The target is single-stranded DNA-binding protein from Erysipelotrichaceae.

Target sequence: MNLFCVVGEIEQKPELKETANGLKVAEVTLKVQRPFVNSEGYYDYDYIPIEMWRGAAETLCAVAEHGTWISAKGRISTRNHEKDGRTYINPVFIAENVKYLK

Starting minibinder sequence: GDDADYYYYEELEDDGIEYYISFILAPDGNPGIEIFVDYDDDEQEKKAEKRLVRFLKRALAEAEESEKDYDMLKKAIKAMLSLFLDDDDIVN

A model of the two together, with the target as the first chain:
């Protein structure tokens, strides 16, 4: 079981999508500054893809633009992908609660 | 120069709960917050959330007492606290 909380800046305006069952979903990547400088003396960033569902996804797509700041809380889950007899496991950050700062 | 105005970084384990906590205020005044917590059950989840709320309140108080301009960091901490607190008092 886990919890994530992040604050960061939206990289690109999200697109509202719909599953075959009619559920609304959207994804946005948050640019989050890391507390470490790289070997060149610049701060690095984490780029965290955040997934939202239903009303949260609709609100995100209605209000969010490039440069919008978000505070998000949720869970990290996984999606499995099988190819050529191998299983690929990809983490998915699912936001359960979101606040917009700007 | 290019160093952050404020940063806080901690990895700790307490009572089987693992915490990763990272706060930064970049030289351009933009905040970054990353918190990751791993736990085994619903009881540990409640303990973790209580600890995080106490931590966030302490961090906010420290930022408010500072002579430096931490306006964006304070806004980010307040926004994150509102994700844990009762929504009846906070309109989304």
């Amino acid at each position: 079981m886990n919890l994530f909380c992040v604050v960061g800046e939206i990289e690109q305006k999200p697109e509202l999508k719909e599953t075959a069952n009619g559920l609304k979903v959207a994804e946005v990547t948050l640019k989050v500054q890391r507390p470490f400088v790289n070997s060149e003396g610049y701060y690095d960033y984490d780029y965290i893809p955040i997934e939202m569902w239903r009303g949260a996804a609709e609100t995100l797509c209605a209000v969010a633009e490039h440069g919008t700041w978000i505070s998000a809380k949720g869970r990290i889950s996984t999606r499995n992908h099988e190819k050529d007899g191998r299983t690929y496991i990809n983490p998915v950050f699912i936001a359960e609660n979101v606040k917009y700062l700007k | 120069g290019d160093d952050a105005d404020y940063y806080y970084y901690e990895e700790l384990e307490d009572d089987g709960i693992e915490y990763y906590i990272s706060f930064i205020l970049a030289p351009d005044g933009n905040p970054g917050i990353e918190i990751f917590v791993d736990y085994d059950d619903d009881e540990q989840e409640k303990k973790a959330e209580k600890r995080l709320v106490r931590f966030l309140k302490r961090a906010l108080a420290e930022a408010e007492e500072s002579e430096k301009d931490y306006d964006m960091l304070k806004k980010a901490i307040k926004a994150m606290l509102s994700l844990f607190l009762d929504d009846d008092d906070i309109v989304n």

All structures here are models of the binder on its target, and all outcomes are predictions rather than measurements.

The first trial made Asp41→Met in a binder loop, where the aspartate only grazed target Met1. This was predicted to weaken binding greatly, and the variant could not be placed reliably on the target. So marginal a contact does not explain so large a loss.

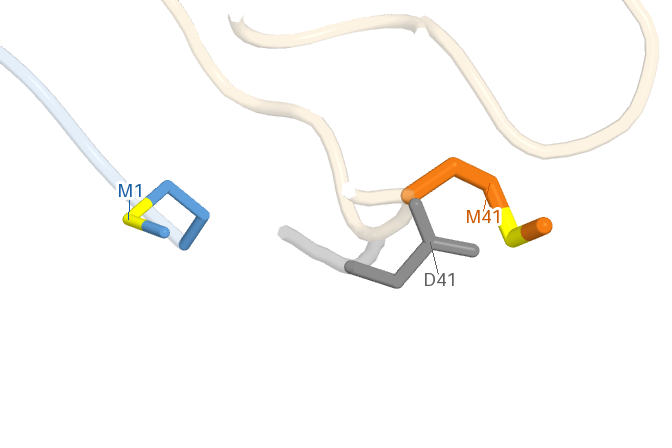
Binder substitution Asp41→Met beside target Met1, with the old side chain in gray, the new one in orange and the target in blue. The close-ups each come from a single predicted structure, whose polar contacts are dashed; the description keeps to bonds found in a majority of the models.

Val37→Arg changed a residue in the binder's third strand whose backbone hydrogen-bonded to that of target Leu3. The variant ranked far worse than the starting design. No dependable binding mode emerged, perhaps because a long, charged side chain is hard to accommodate where two strands pair beside a leucine.

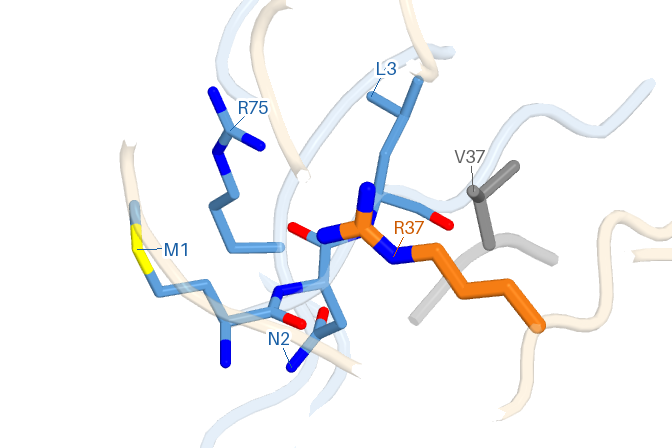
Val37→Arg, overlaid on the earlier pose, with target Met1, Asn2, Leu3 and Arg75.

Asp14→Lys reversed a charge on the first strand, at a position with no lasting target contact. It was expected to enhance affinity, and this design became the incumbent. The lysine made no lasting contact either, but binder Ala26 now met target Gln33, binder Val37 rested against target Leu3, and the backbone of binder Met80 hydrogen-bonded to target Ser71, while some other packing disappeared. Any benefit was presumably indirect, possibly from easing repulsion within a very acidic binder.

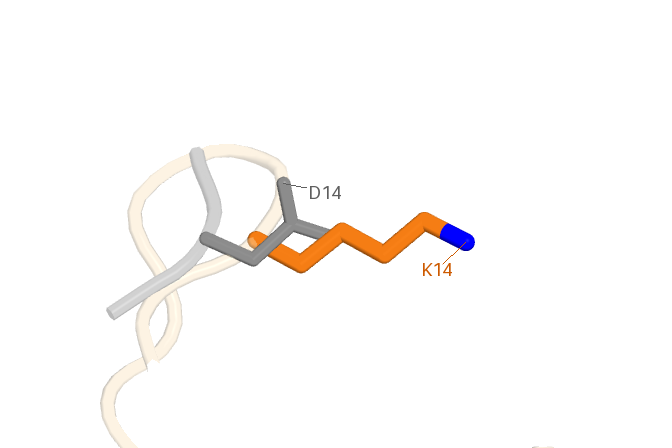
Asp14→Lys, with no target residue near enough to draw.

Next came Asp28→Gln/Glu45→Asp/Lys75→Glu/Ala76→Val. In the binder's helices, Glu45 had formed a salt bridge with target Arg75, and Ala76 had sat against target Val7; the other two positions were peripheral. A large reduction in affinity was predicted, and the binder had no well-defined position. A shorter acid may not reach the arginine, and valine may crowd the alanine's space, but neither was tested alone.

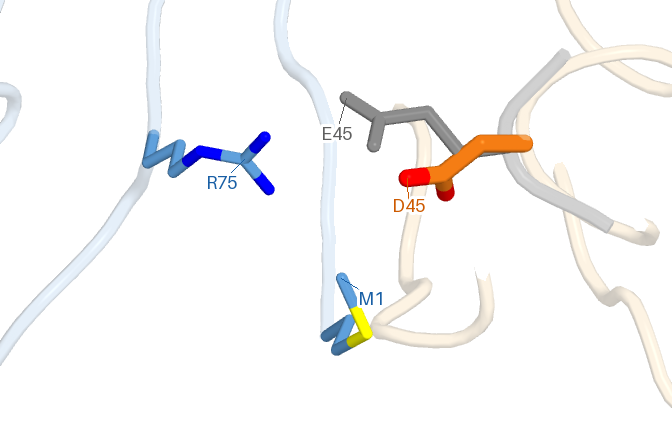
Glu45→Asp, superimposed on the earlier pose, near target Met1 and Arg75.

Tyr7→His/Tyr9→Asp/Tyr39→Ser/Glu49→Gln replaced three binder tyrosines. The first two had contacted target Pro35 and Phe36, respectively, while the third lay along target Met1, Asn2 and Leu3 and hydrogen-bonded to target Arg75. The set ranked worse than the incumbent. Binder Ser39 kept only the backbone hydrogen bond to target Met1, and binder His7 scarcely reached target Pro35, so lost aromatic packing is a plausible cause.

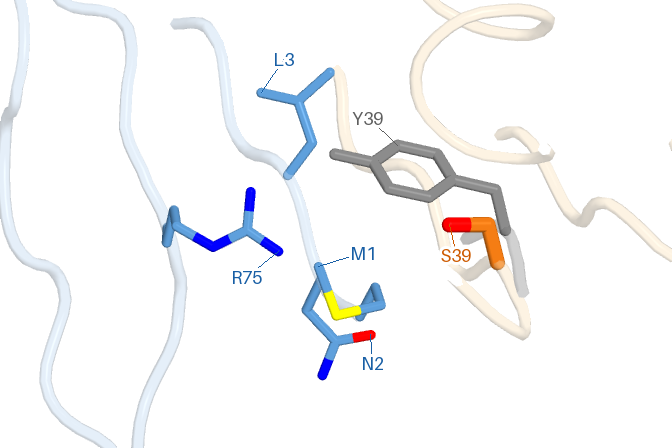
Tyr39→Ser with target Met1, Asn2, Leu3 and Arg75.

In Tyr7→Arg/Pro31→Ile/Ile33→Trp/Glu49→Tyr, the original proline had leaned on target Trp69, and the original isoleucine had both paired with and packed against target Val7. Binding was predicted to weaken sharply. Those contacts survived, and the arginine added hydrogen bonds to target Pro35 and Tyr43, but the binder's second helix lost packing from Ala76 to target Val7 and from Met80 to target Val6. Bulkier strand residues may have displaced that helix.

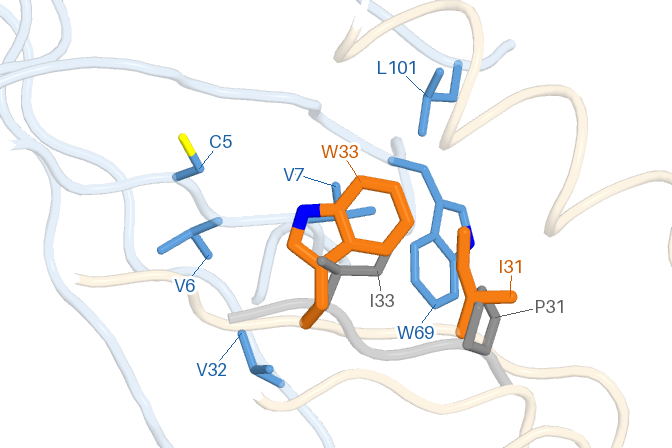
Ile33→Trp and Pro31→Ile among target residues including Val6, Val7 and Trp69.

Asp42→Ile altered a first-helix residue at the fringe of target Met1. Predicted affinity was essentially unchanged, so the incumbent stayed. Isoleucine was just as peripheral, which suggests that hydrophobic surface earns little unless it is buried.

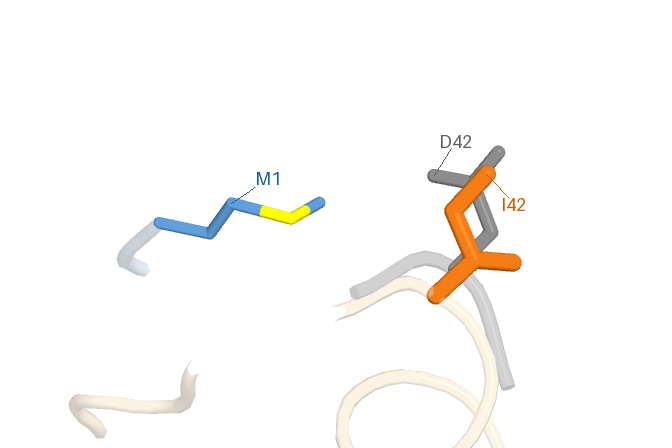
Asp42→Ile next to target Met1.

The following trial combined Asp3→Phe/Tyr7→Phe/Ile35→Tyr/Ser82→Asp. Binder Ile35 had paired through its backbone with target Cys5, and binder Ser82 had touched target Lys99. This variant ranked much worse. The new tyrosine preserved the pairing without adding packing, and the new aspartate hardly met the lysine. Binder Pro27 also lost target Tyr43, and binder Phe36 lost target Ile76, so the larger ring may have disturbed the fit, though its effect was not isolated.

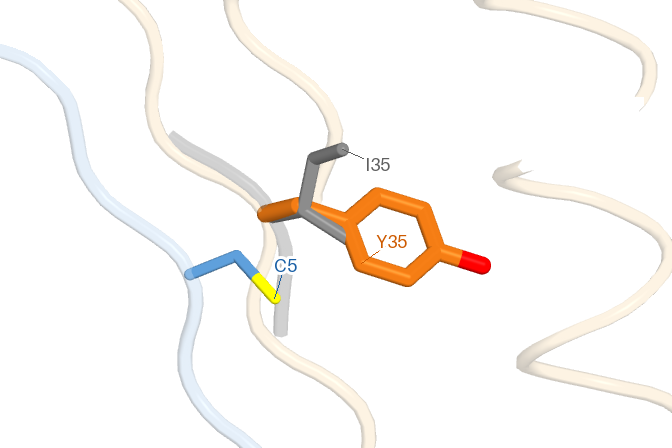
Ile35→Tyr opposite target Cys5.

Tyr9→His/Ile33→Leu/Asp38→Leu/Leu83→Arg included a second-helix leucine that had nestled across target Ser71 to Lys73 and Asn97 to Lys99. The combination was expected to reduce affinity. Binder His9 and Leu33 retained their predecessors' contacts with target Phe36 and Val7, but the arginine touched only target Lys73. A positive charge probably sits poorly in a site flanked by lysines.

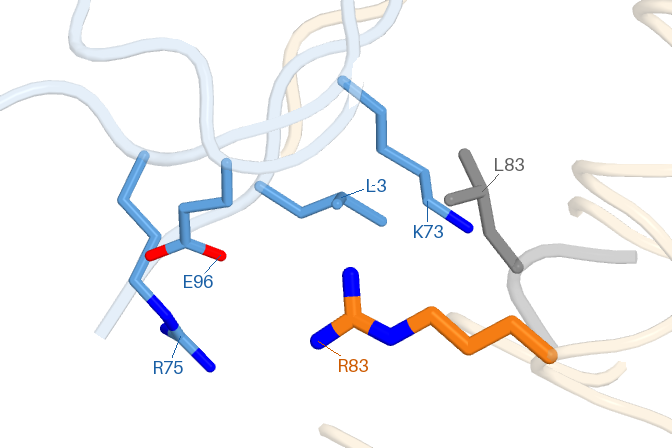
Leu83→Arg, with the old binder overlaid on the new pose, near target Leu3, Lys73, Arg75 and Glu96.

Tyr39→Val changed only the binder tyrosine that covered the target's first three residues. The predicted weakening was large. Valine still hydrogen-bonded to and touched target Met1, but no longer engaged target Asn2, Leu3 or Arg75. A short, branched side chain apparently could not stand in for the tyrosine, although this trial did not separate the ring from its hydroxyl.

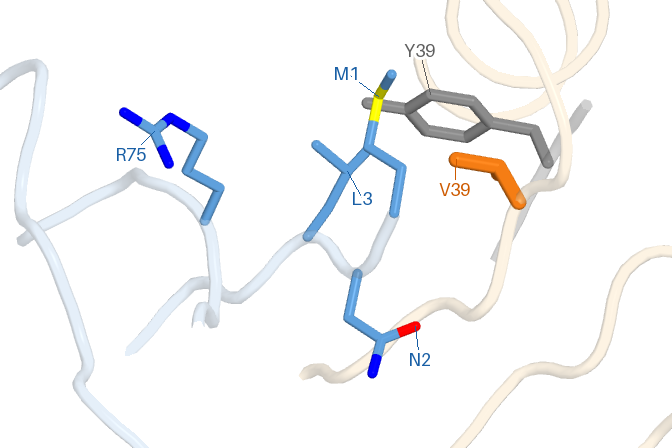
Tyr39→Val alongside target Met1, Asn2, Leu3 and Arg75.

Ile35→Val/Phe36→Tyr/Glu45→Arg/Leu83→Arg touched several parts of the interface. The phenylalanine had lain against target Phe4, Ile76 and Phe93, the glutamate had bridged to target Arg75, and the leucine had sat between target Lys73 and Lys99. The result ranked far worse, with no convincing arrangement of the complex. Placing arginines beside positive target residues is a likely culprit, and the two conservative substitutions could not be judged in that company.

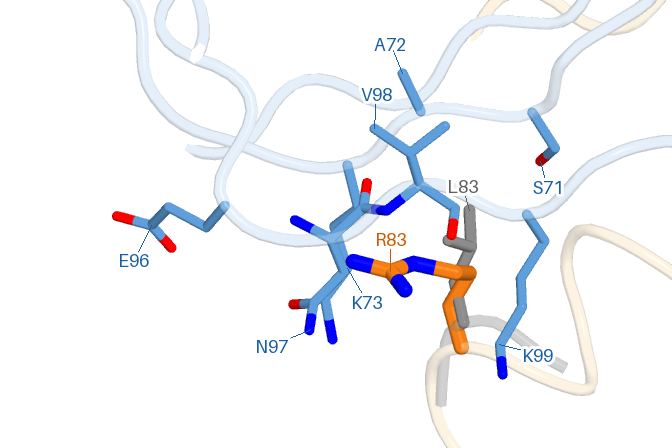
Leu83→Arg, mapped onto the earlier pose, with target residues including Lys73, Asn97 and Lys99.

With Gly32→Asp/Glu34→Lys/Glu45→Ile/Met80→Phe, the binder exchanged a glutamate close to target Asp46, the glutamate paired with target Arg75, and a methionine lying over target Cys5, Val6 and Val7. Affinity was expected to fall steeply. The model gave no trustworthy placement from which to read contacts. Losing the salt bridge, or forcing a rigid ring into a flexible methionine's space, could each have contributed.

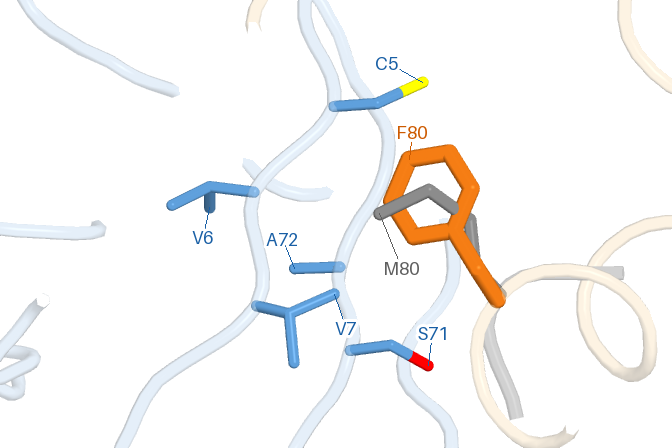
Met80→Phe with target Cys5, Val6, Val7, Ser71 and Ala72.

Gly1→Leu/Ser22→Trp/Pro27→Met/Val37→Gln followed. The serine had skimmed target Pro35, the proline had rested on target Tyr43, and the valine had paired and packed with target Leu3. Much weaker binding was predicted, and the binder's position was uncertain. As with arginine earlier, a polar replacement for binder Val37 may have been unsuitable, though the bulky tryptophan is another suspect.

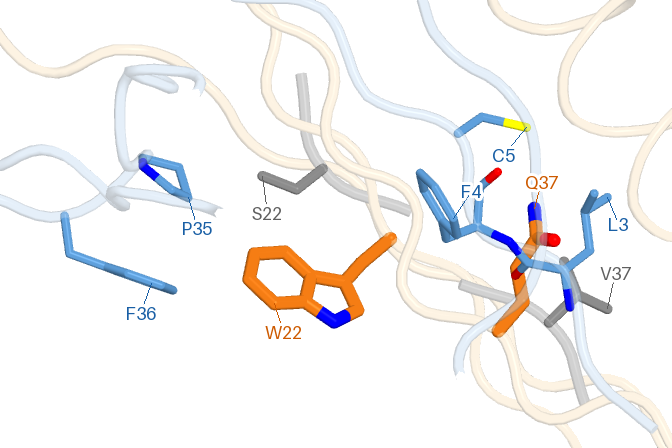
Val37→Gln and Ser22→Trp, overlaid on the earlier pose, with target Leu3, Phe4, Cys5, Pro35 and Phe36.

In Asp28→Leu/Glu49→Arg/Ser82→Asn/Phe84→Arg, the phenylalanine had contacted target Leu3, Cys5 and Lys73, and the glutamate had been at the edge of target Leu3 and Lys73. The design ranked far worse than the incumbent. Binder Arg84 traded the ring's packing for a backbone hydrogen bond to target Lys73, while binder Arg49 brought a like charge near that lysine. Lost hydrophobic contact and added repulsion probably acted together.

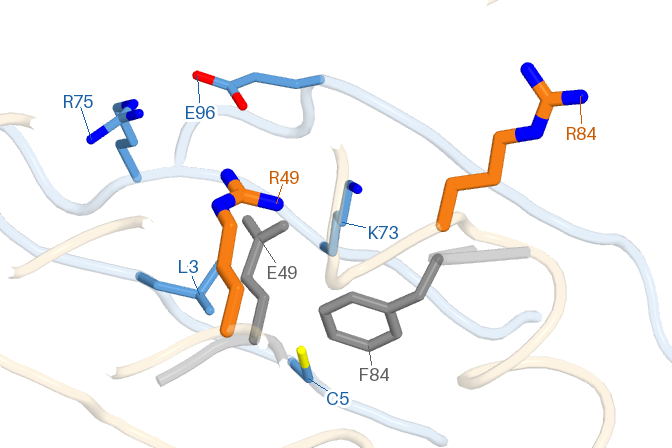
Phe84→Arg and Glu49→Arg near target Leu3, Cys5, Lys73, Arg75 and Glu96.

Tyr39→Phe/Leu83→Ser/Asp87→Glu/Asp88→Ser revisited the tyrosine at the target's N-terminus and the leucine between target Lys73 and Lys99; neither aspartate had a persistent contact. This set was predicted to strengthen binding and became the incumbent. Binder Phe39 still covered target Met1, Asn2 and Leu3 despite losing hydrogen bonds to target Asn2 and Arg75. Together with the serine and valine results there, that suggests the ring mattered more than the hydroxyl. Binder Ser83 touched only target Lys73 and Asn97, and the other two positions stayed off the target, so the contacts do not clearly explain the gain.

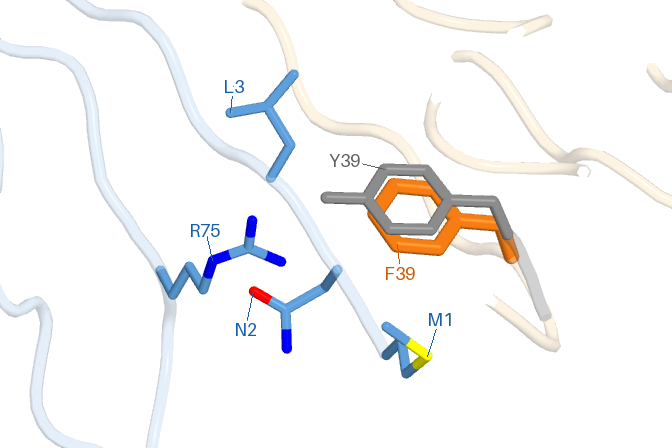
Tyr39→Phe beside target Met1, Asn2, Leu3 and Arg75.

Ala4→Pro/Phe23→Ile/Ala26→Gly/Phe36→Tyr changed three positions with little or no target contact, plus binder Phe36, which now lay against target Phe4, Val6 and Phe93. It ranked better, and all four substitutions were carried forward. The tyrosine kept those partners and added target Ile76, the proline settled on target Tyr43, and binder Lys75 engaged target Leu101 and Lys102. Fuller aromatic packing or a stiffer loop may have helped. The same tyrosine had appeared in a much poorer design, so its companions evidently mattered.

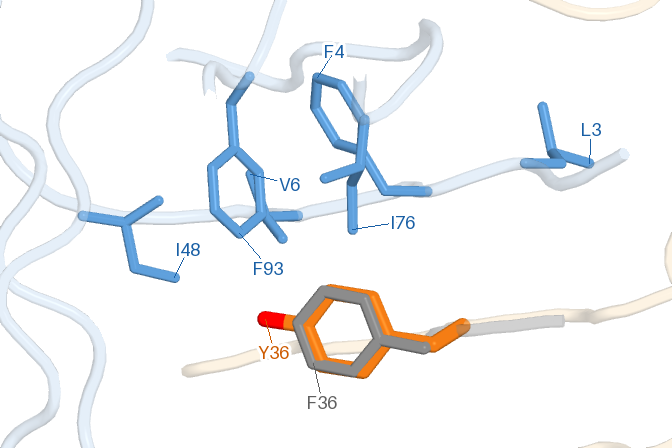
Phe36→Tyr among target Leu3, Phe4, Val6, Ile48, Ile76 and Phe93.

Ser83→His enlarged a binder residue that by then touched target Lys73, Asn97 and Lys99. The ranking was about level, and serine was retained. Histidine filled more of the site and hydrogen-bonded to target Ser71 and Asn97, but the salt bridge from binder Asp86 to target Lys99 disappeared. The gains and the loss may have canceled.

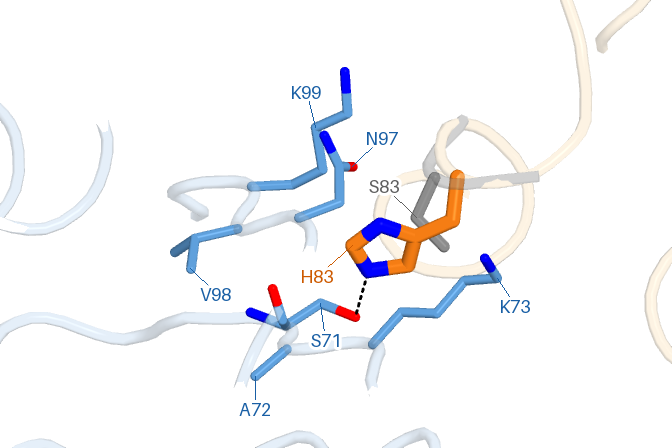
Ser83→His with target Ser71 to Lys73 and Asn97 to Lys99.

In Glu34→Arg/Asp38→Glu/Ala79→Glu/Ser83→Glu, the original glutamate had contacted target Val6, Val32 and the like-charged Asp46, the alanine target Leu101, and the serine the lysine-flanked site. Affinity was expected to drop, leaving the incumbent in place. The arginine did form a salt bridge with target Asp46, but binder Tyr9, Ile24 and Tyr36 lost their packing on target Phe36, Tyr43 and Phe4, respectively. That lost packing may have outweighed the improved charge pairing.

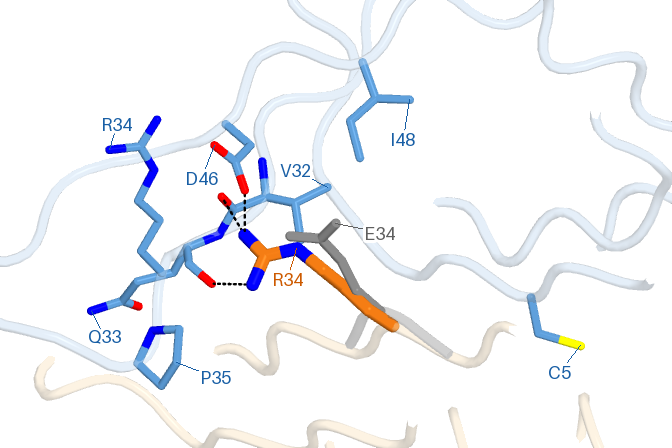
Glu34→Arg with target residues including Val32, Gln33 and Asp46.

The best design overall ranked far better than the start and had a confidently predicted interface. It carried Ala4→Pro/Asp14→Lys/Phe23→Ile/Ala26→Gly/Phe36→Tyr/Tyr39→Phe/Leu83→Ser/Asp87→Glu/Asp88→Ser.

Final sequence: GDDPDYYYYEELEKDGIEYYISIILGPDGNPGIEIYVDFDDDEQEKKAEKRLVRFLKRALAEAEESEKDYDMLKKAIKAMLSSFLDESDIVN

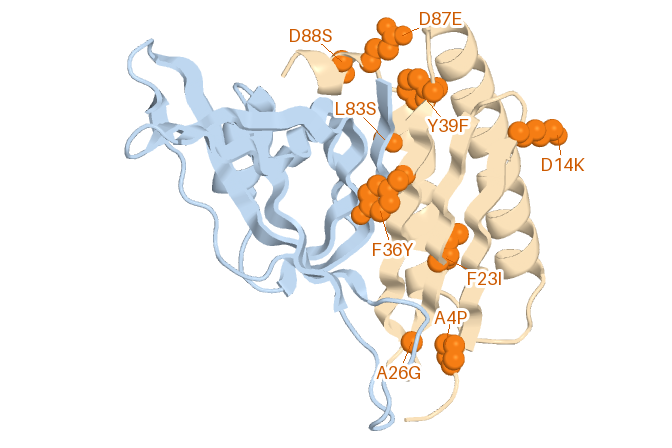
The final complex, with the target in pale blue, the binder in pale orange and side chains that differ from the start as orange spheres.

The predictions favor a binder that extends the target's sheet, with binder positions 33, 35, 37 and 39 pairing through the backbone with target Val7, Cys5, Leu3 and Met1. The first three did best as compact aliphatic residues, while position 39 favored an aromatic ring. Another ring at binder position 36 covered the hydrophobic patch around target Phe4 and Phe93.

Around that strand, the favored design kept binder Ala76, Met80 and Phe84 against the target's first strand, and binder Glu45 opposite target Arg75. Binder Pro4, Tyr7, Tyr9, Ile24 and Pro27 supplied rings and nonpolar surface for the target loop bearing Pro35, Phe36 and Tyr43. Evidence for these positions came from modeled contacts and combined substitutions, so it is less direct. Binder position 83 accepted serine or histidine about equally.

The predictions argue against polar residues at binder position 37, small ones at 39, methionine at 41 and, more tentatively, large rings at 33, 35 or 80 and positive charges facing target Lys73, Arg75 or Lys99. They favor preserving strand pairing and hydrophobic fit over adding hydrogen bonds or salt bridges at their expense.